User: The target is a GSKIP domain-containing protein from Nyssorhynchus.

Target sequence: MPNNQGRIEKYHSYCDDDIIDWSTEATAIIEDIAQHIKEATLSKILKPTLSESFMNLTTLEDKRMCIKVSAVGLEVVGDEYDQNEKDRLELKRYETPYALLSDLSPSYINAFGNNLENALKQYLETSSNK

Starting binder: NLNPAEEKVYKLLYKKFIKPFKFGEYDTVEKVLDVLLKNPNRKEVLIVLRDILIEERDYLDEEEYEKIIEKIREVLRQ

The predicted pose of the binder on its target:
Amino acid sequence: MPNNQGRIEKYHSYCDDDIIDWSTEATAIIEDIAQHIKEATLSKILKPTLSESFMNLTTLEDKRMCIKVSAVGLEVVGDEYDQNEKDRLELKRYETPYALLSDLSPSYINAFGNNLENALKQYLETSSNK
Amino acid sequence: NLNPAEEKVYKLLYKKFIKPFKFGEYDTVEKVLDVLLKNPNRKEVLIVLRDILIEERDYLDEEEYEKIIEKIREVLRQ
Repeated sequence: MPNNQGRIEKYHSYCDDDIIDWSTEATAIIEDIAQHIKEATLSKILKPTLSESFMNLTTLEDKRMCIKVSAVGLEVVGDEYDQNEKDRLELKRYETPYALLSDLSPSYINAFGNNLENALKQYLETSSNK
Repeated sequence: NLNPAEEKVYKLLYKKFIKPFKFGEYDTVEKVLDVLLKNPNRKEVLIVLRDILIEERDYLDEEEYEKIIEKIREVLRQ
């Protein structure tokens, strides 16, 4: 039975015969945010390790970036696809993809507002006229 | 026990507000709050959010929780 408990999303420790696959974690992030972006895919150039994987992202604003996914969260490591700039100081780090998109994609925030307004209209119509 | 419309509102608020809050992403929380405050039905939204915050309080930073809940209460008093 699948179990969507919030506290499991940061630990993917259960039952795999192998080490935690950060590519699987990055894939889950990609699937979760797909409707809010133009493109996100795993990097085929930057190979995953036991502690990290890399994904490429294009926002609705056509902003491109490379993101390192690891136990410390999501770090923007490049301003282009497949770019891991190890010399970058003061990297922006996010615990969730939602924080990343909220900071870097104004269209994401606007879409949330519109989605909420639509859901709320349906809710208020249903509740008030029962 | 939630109808589909109630569940949709709850899921949106949980995903976009509560989850970032739990992870200490307070800049995100403030940006989302600004969006909620611009909604024409902001009082209805804030009532739902308040109830979720109270329910989830044990998982949230106390100081930040008190700041947000008081801001919500102030808007609801208007």

Expert: Every structure and outcome here comes from computational predictions and comparisons between them, with nothing measured.

User: In the binder's first helix, F23 rests against target T96. What does F23K do?

Expert: The variant is predicted to bind more weakly than the starting design, which remains the parent. It cannot be placed reliably on the target, so its contacts are unknown. A flexible, charged lysine may be a poor replacement for the ring's packing surface.

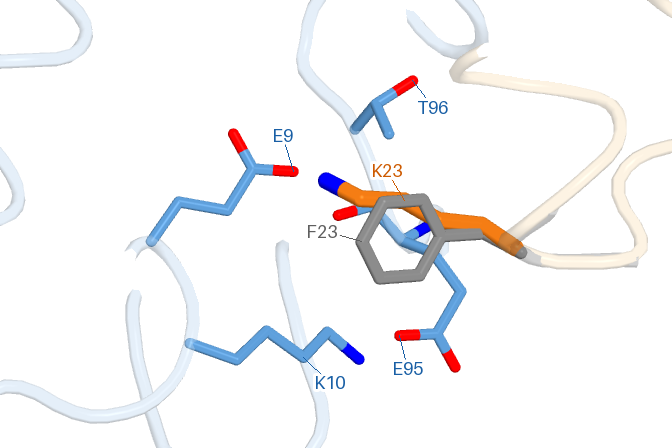
F23K laid onto the parent's pose, with the old side chain gray, the new one orange, and target E9, K10, E95 and T96 blue. Each close-up shows one of several predicted models, with close polar atoms joined by dashes; only those that persist from model to model count as bonds in the text.

User: Binder T28, in the second helix, touches target A99 and S102. What about T28S?

Expert: Predicted binding is about the same, so the parent keeps T28. Serine still touches target A99 and hydrogen bonds to S102, suggesting that threonine's methyl group is dispensable.

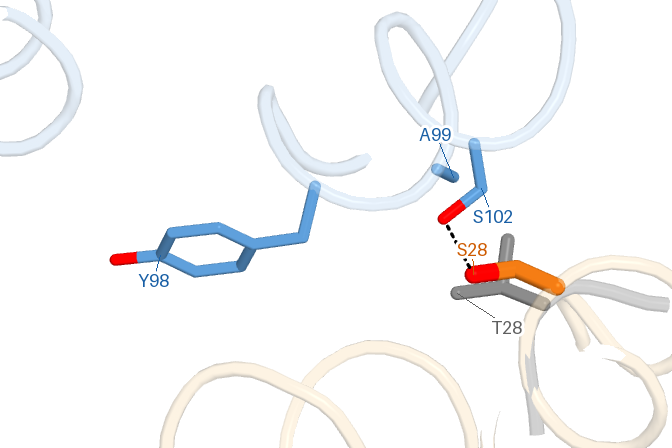
T28S beside target Y98, A99 and S102.

User: E6, early in the binder's first helix, lies against target Y123. How does E6F fare?

Expert: It is predicted to bind more tightly and becomes the parent. Phenylalanine also contacts target Y123, and binder N3 gains a hydrogen bond to target T126. A nonpolar side chain probably suits the tyrosine ring better than a carboxylate does.

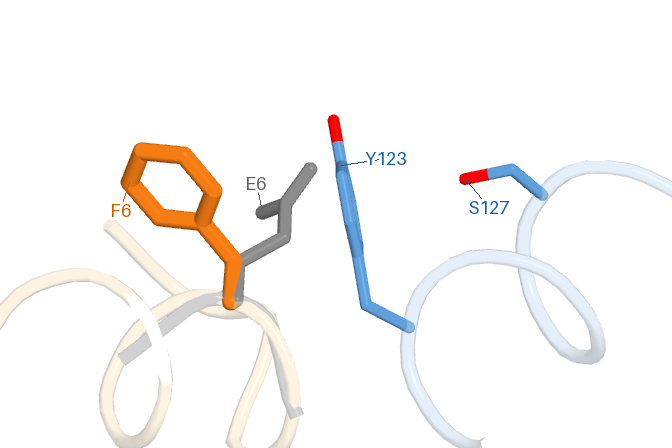
E6F with target Y123 and S127.

User: In this parent, binder F23 touches both E95 and T96 of the target. What does F23K do here?

Expert: This variant is predicted to bind much more weakly, and F23 stays. Again no dependable bound arrangement emerges, so the loss of ring packing is only a plausible explanation.

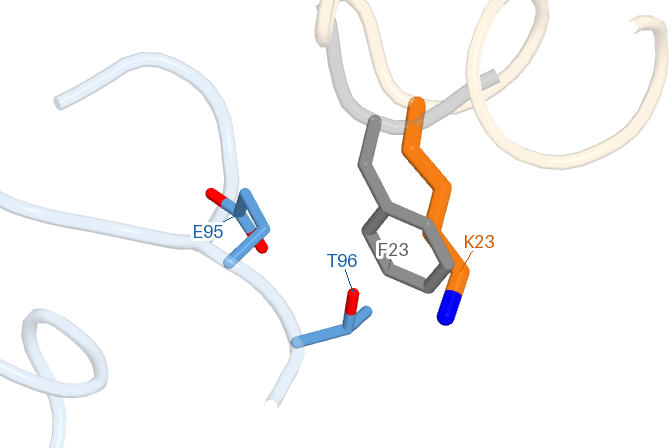
F23K next to target E95 and T96.

User: Binder K19, in the first helix, only grazes target Y98. What happens with K19I?

Expert: The design is predicted to bind much more tightly, and K19I joins E6F in the parent. Isoleucine settles against target T96 and Y98. Its branched hydrocarbon likely turns a marginal contact into solid packing, with no charge to bury.

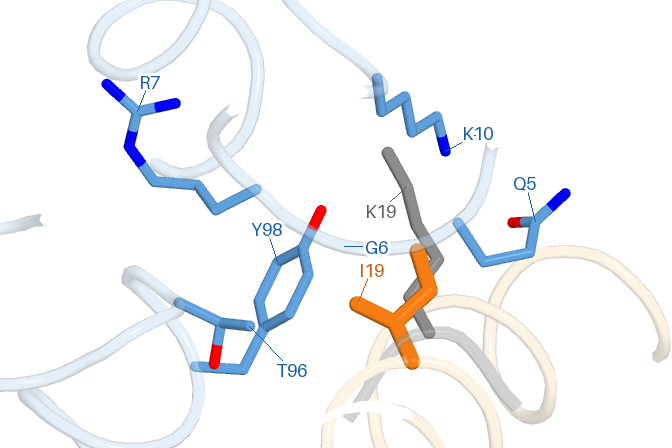
K19I among target Q5, G6, R7, K10, T96 and Y98.

User: Binder F23 still lies against target E95 and T96. What about F23N?

Expert: With asparagine, the binder is predicted to bind more weakly, so the parent stands. The new side chain reaches the same two residues, but binder P20 loses contact with target Y98, and binder V45 with target L120. Taken with the lysine results, this suggests that the site prefers a broad nonpolar surface to a polar side chain.

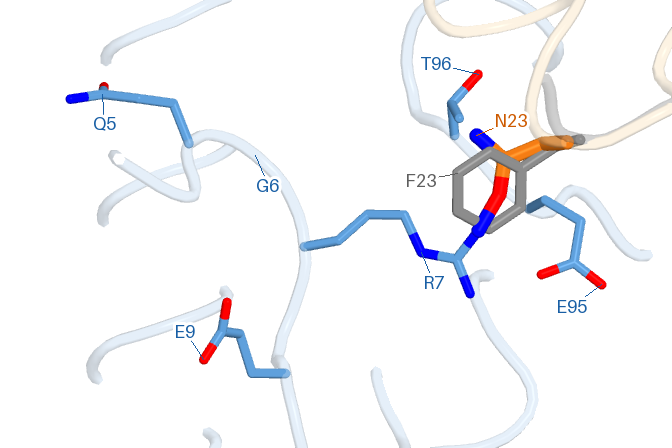
F23N with target Q5, G6, R7, E9, E95 and T96.

User: L36, in the binder's second helix, meets target F112. What is the effect of L36W?

Expert: The variant is predicted to bind much more weakly and is set aside. Its position on the target is uncertain. Tryptophan may be too bulky for the space around target F112, which binder V32 and V35 also share.

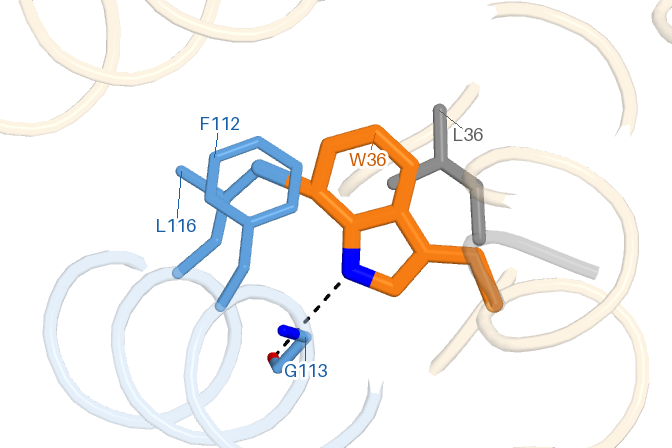
L36W near target F112, G113 and L116.

User: Binder E25, in a loop, hydrogen bonds to the backbone of target E95 and T96 and to the T96 side chain, while touching both residues and A99. How does E25V compare?

Expert: It is predicted to bind much more weakly, so E25 is retained. The prediction gives no trustworthy placement, but valine's side chain cannot form hydrogen bonds, and losing them is the likely cost.

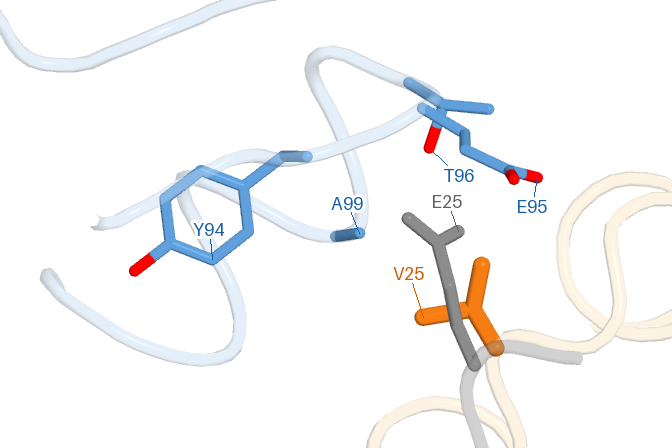
E25V with target Y94, E95, T96 and A99.

User: In the binder's third helix, V45 sits against target L116 and L120. What does V45Y do?

Expert: The tyrosine variant is predicted to bind much more weakly and is not carried forward. How it would sit on the target is unresolved. A large ring with a polar tip probably fits poorly where a compact valine meets the leucines.

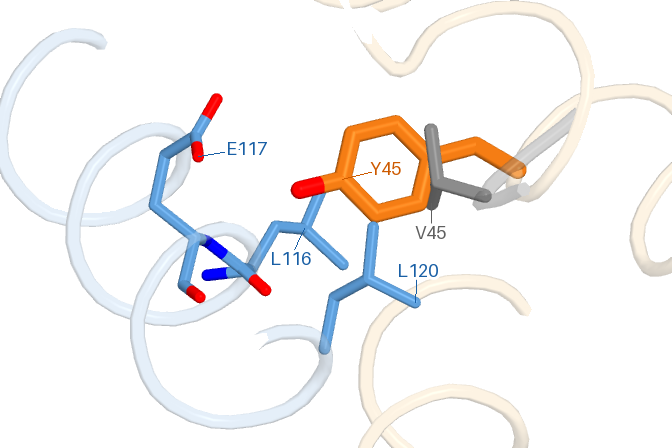
V45Y beside target L116, E117 and L120.

User: Binder A5, near the start of the first helix, contacts target Q122 and Y123. And A5D?

Expert: Predicted binding is essentially unchanged, and A5 stays. Aspartate keeps those contacts and adds a hydrogen bond to target T126. That bond may only repay the cost of drawing a charged group partly out of water.

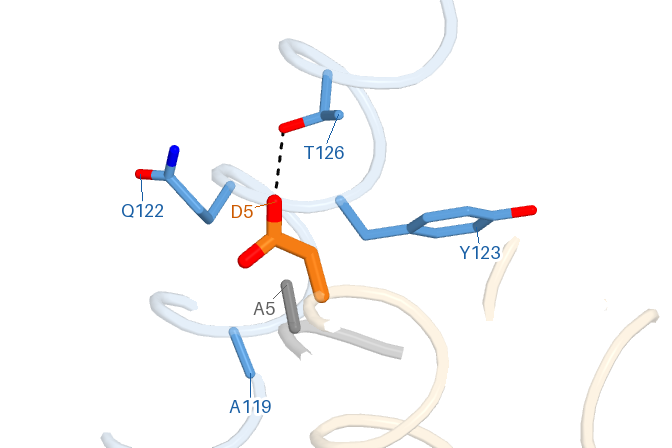
A5D with target A119, Q122, Y123 and T126.

User: K16, in the binder's first helix, lies among target Y98, Y108 and F112. What happens with K16Y?

Expert: It is predicted to bind about as tightly as the parent and is not adopted. Tyrosine touches target Y108 and F112 but no longer Y98, while binder E25 loses its packing and side-chain hydrogen bond with target T96. Any benefit from the ring may be offset by those losses.

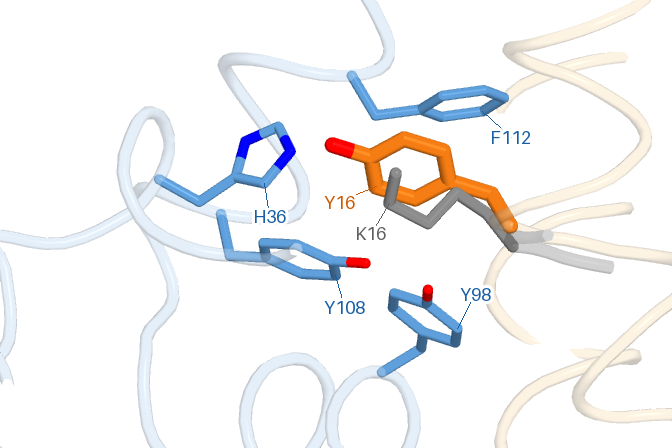
K16Y among target H36, Y98, Y108 and F112.

User: Binder K22, also in the first helix, has no consistent contact with the target. What about K22V?

Expert: Predicted affinity stays level, so the parent keeps K22. Valine finds no lasting partner either, which probably explains the result. Binder K16 and P20 lose contact with target Y98 at no evident cost.

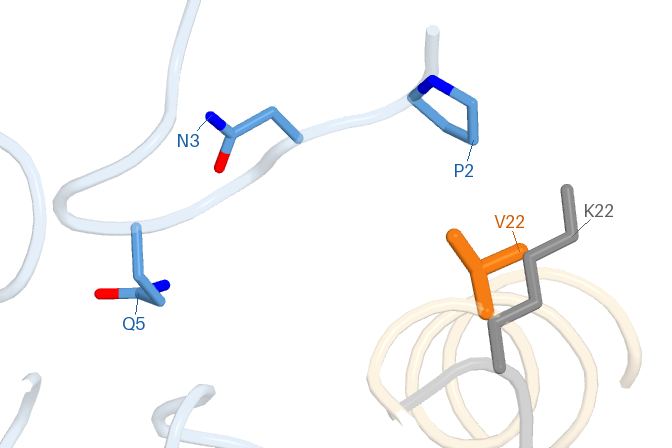
K22V with target P2, N3 and Q5.

User: Binder N39, in a loop, just brushes target L116, E117 and L120. How does N39E fare?

Expert: There is little change in predicted binding, and N39 remains. Glutamate lies against target L116 and E117, but this brings two negative charges together, and binder V45 loses contact with target L120. The gains and penalties may cancel.

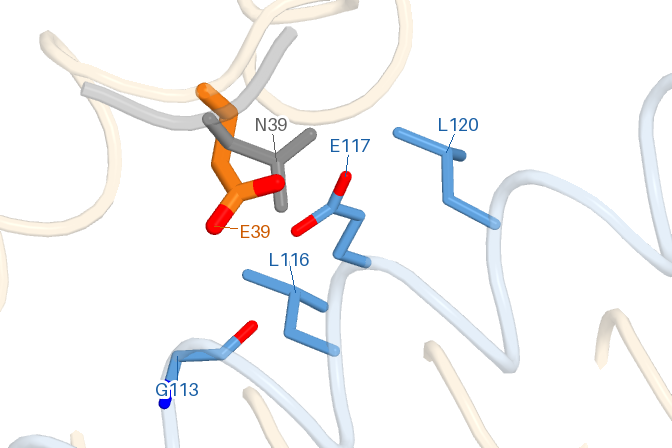
N39E near target G113, L116, E117 and L120.

User: Returning to binder K16, which touches target Y98, Y108 and F112, what does K16A do?

Expert: The variant is predicted to bind more tightly, so the parent now carries E6F/K16A/K19I. Alanine touches only target F112, and the contacts alone do not explain the gain. Since tyrosine made no difference here, a small side chain may avoid crowding, or the burial of a polar group, among the target's rings. Alanine also favors helix formation.

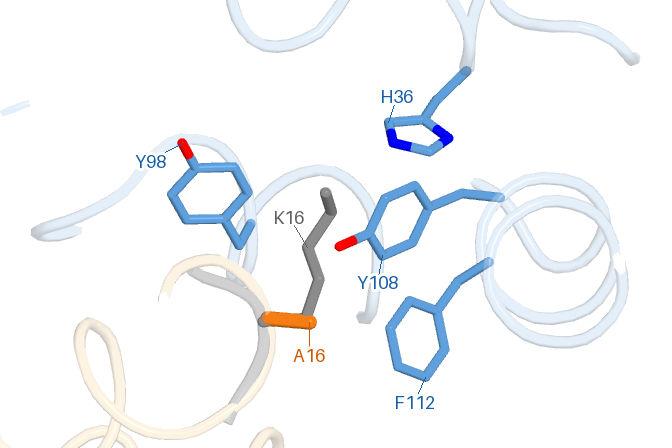
K16A among target H36, Y98, Y108 and F112.

User: Binder E25 still hydrogen bonds to target E95 and T96 and touches A99. What about E25Y?

Expert: It is predicted to bind about as well as the parent, which keeps E25. Tyrosine lies against target Y94, E95 and A99, and hydrogen bonds to both the backbone and side chain of E95. Binder T28 trades its contact with target A99 for packing and a hydrogen bond with S102. Reach and hydrogen bonding seem to matter more at position 25 than negative charge.

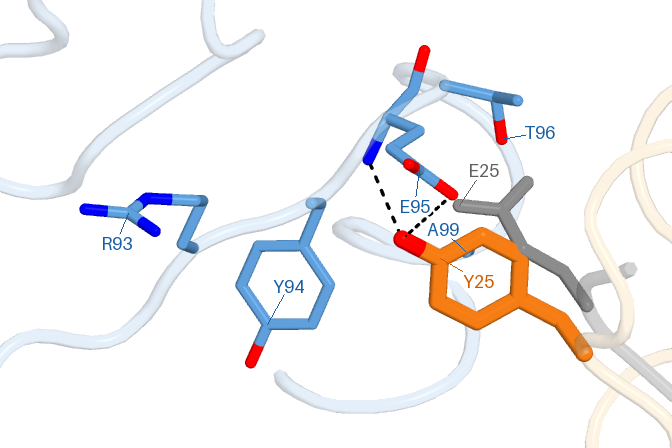
E25Y with target R93, Y94, E95, T96 and A99.

User: Binder F6 rests on target Y123. What is the effect of F6I?

Expert: The two designs are predicted to bind similarly, and F6 stays. Isoleucine keeps the contact with target Y123. Elsewhere, binder E44 gains a contact with target L120, and binder N41 loses one with target L124. The earlier gain over glutamate therefore probably reflects nonpolar packing, with no need for an aromatic ring.

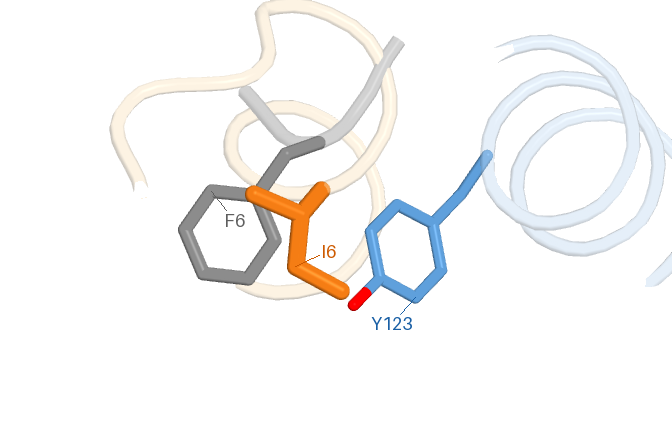
F6I beside target Y123.

User: With binder E25 bonded to target E95 and T96 and touching A99, how does E25V fare in the current parent?

Expert: Once more it is predicted to bind much more weakly, and it is dropped. This time the contacts can be read: valine touches only target E95 and makes none of glutamate's hydrogen bonds. Binder T28 gains a hydrogen bond to target S102, evidently too little to compensate. This supports the need for a long side chain with a polar end.

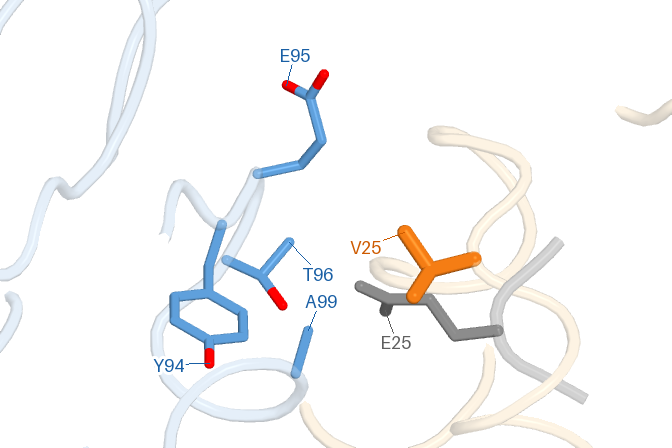
E25V next to target Y94, E95, T96 and A99.

User: L12, in the binder's first helix, contacts target F112, N115 and L116. What does L12F do?

Expert: Predicted binding holds about steady, so L12 is kept. Phenylalanine retains those contacts and also reaches target Q35, H36 and A119, but binder L36 loses contact with target F112. The larger ring may gain its packing at a neighbor's expense.

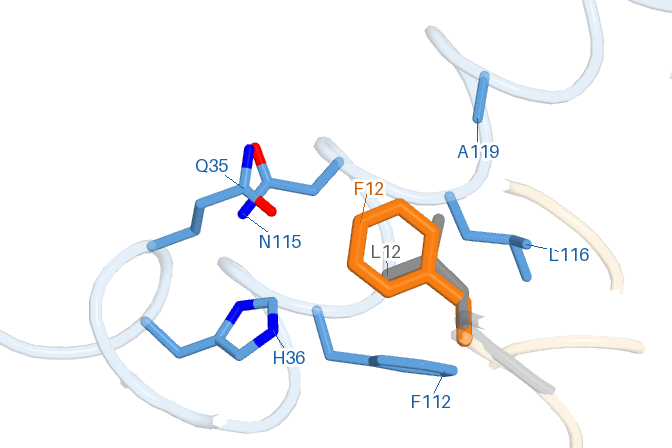
L12F with target Q35, H36, F112, N115, L116 and A119.

User: Which design comes out best overall?

Expert: The E6F/K16A/K19I variant, which is predicted to bind much more tightly than the starting design and has a confidently modelled interface.

Final binder: NLNPAFEKVYKLLYKAFIIPFKFGEYDTVEKVLDVLLKNPNRKEVLIVLRDILIEERDYLDEEEYEKIIEKIREVLRQ

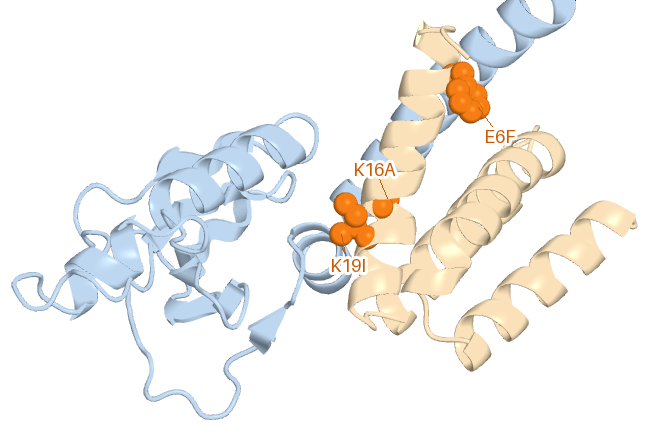
The whole final complex, with the target pale blue, the binder pale orange and the E6F/K16A/K19I side chains as orange spheres.

User: What does this target want from a binder?

Expert: The predictions favor nonpolar side chains of the appropriate size along the binder's first helix. That means phenylalanine or isoleucine at position 6 against target Y123, a small alanine at 16 against target F112, isoleucine at 19 against target T96 and Y98, and phenylalanine at 23 against target E95 and T96. Binder L12, V32, V35 and L36 also gather around target F112, while binder V9, L13 and V45 cover the patch formed by target L116 and L120.

At binder position 25, they favor a side chain that can reach and hydrogen bond to the target backbone around E95, as glutamate and tyrosine do. Binder K15 also forms a salt bridge with target D32, and binder K31 a hydrogen bond to the backbone of target S102, though no variant tests either.

The predictions argue against lysine or asparagine at binder position 23, valine at 25, and bulky rings at 36 and 45, and they disfavor the original charged residues at 6, 16 and 19. Extra contacts alone, as with A5D, L12F or N39E, bring no clear gain in predicted binding.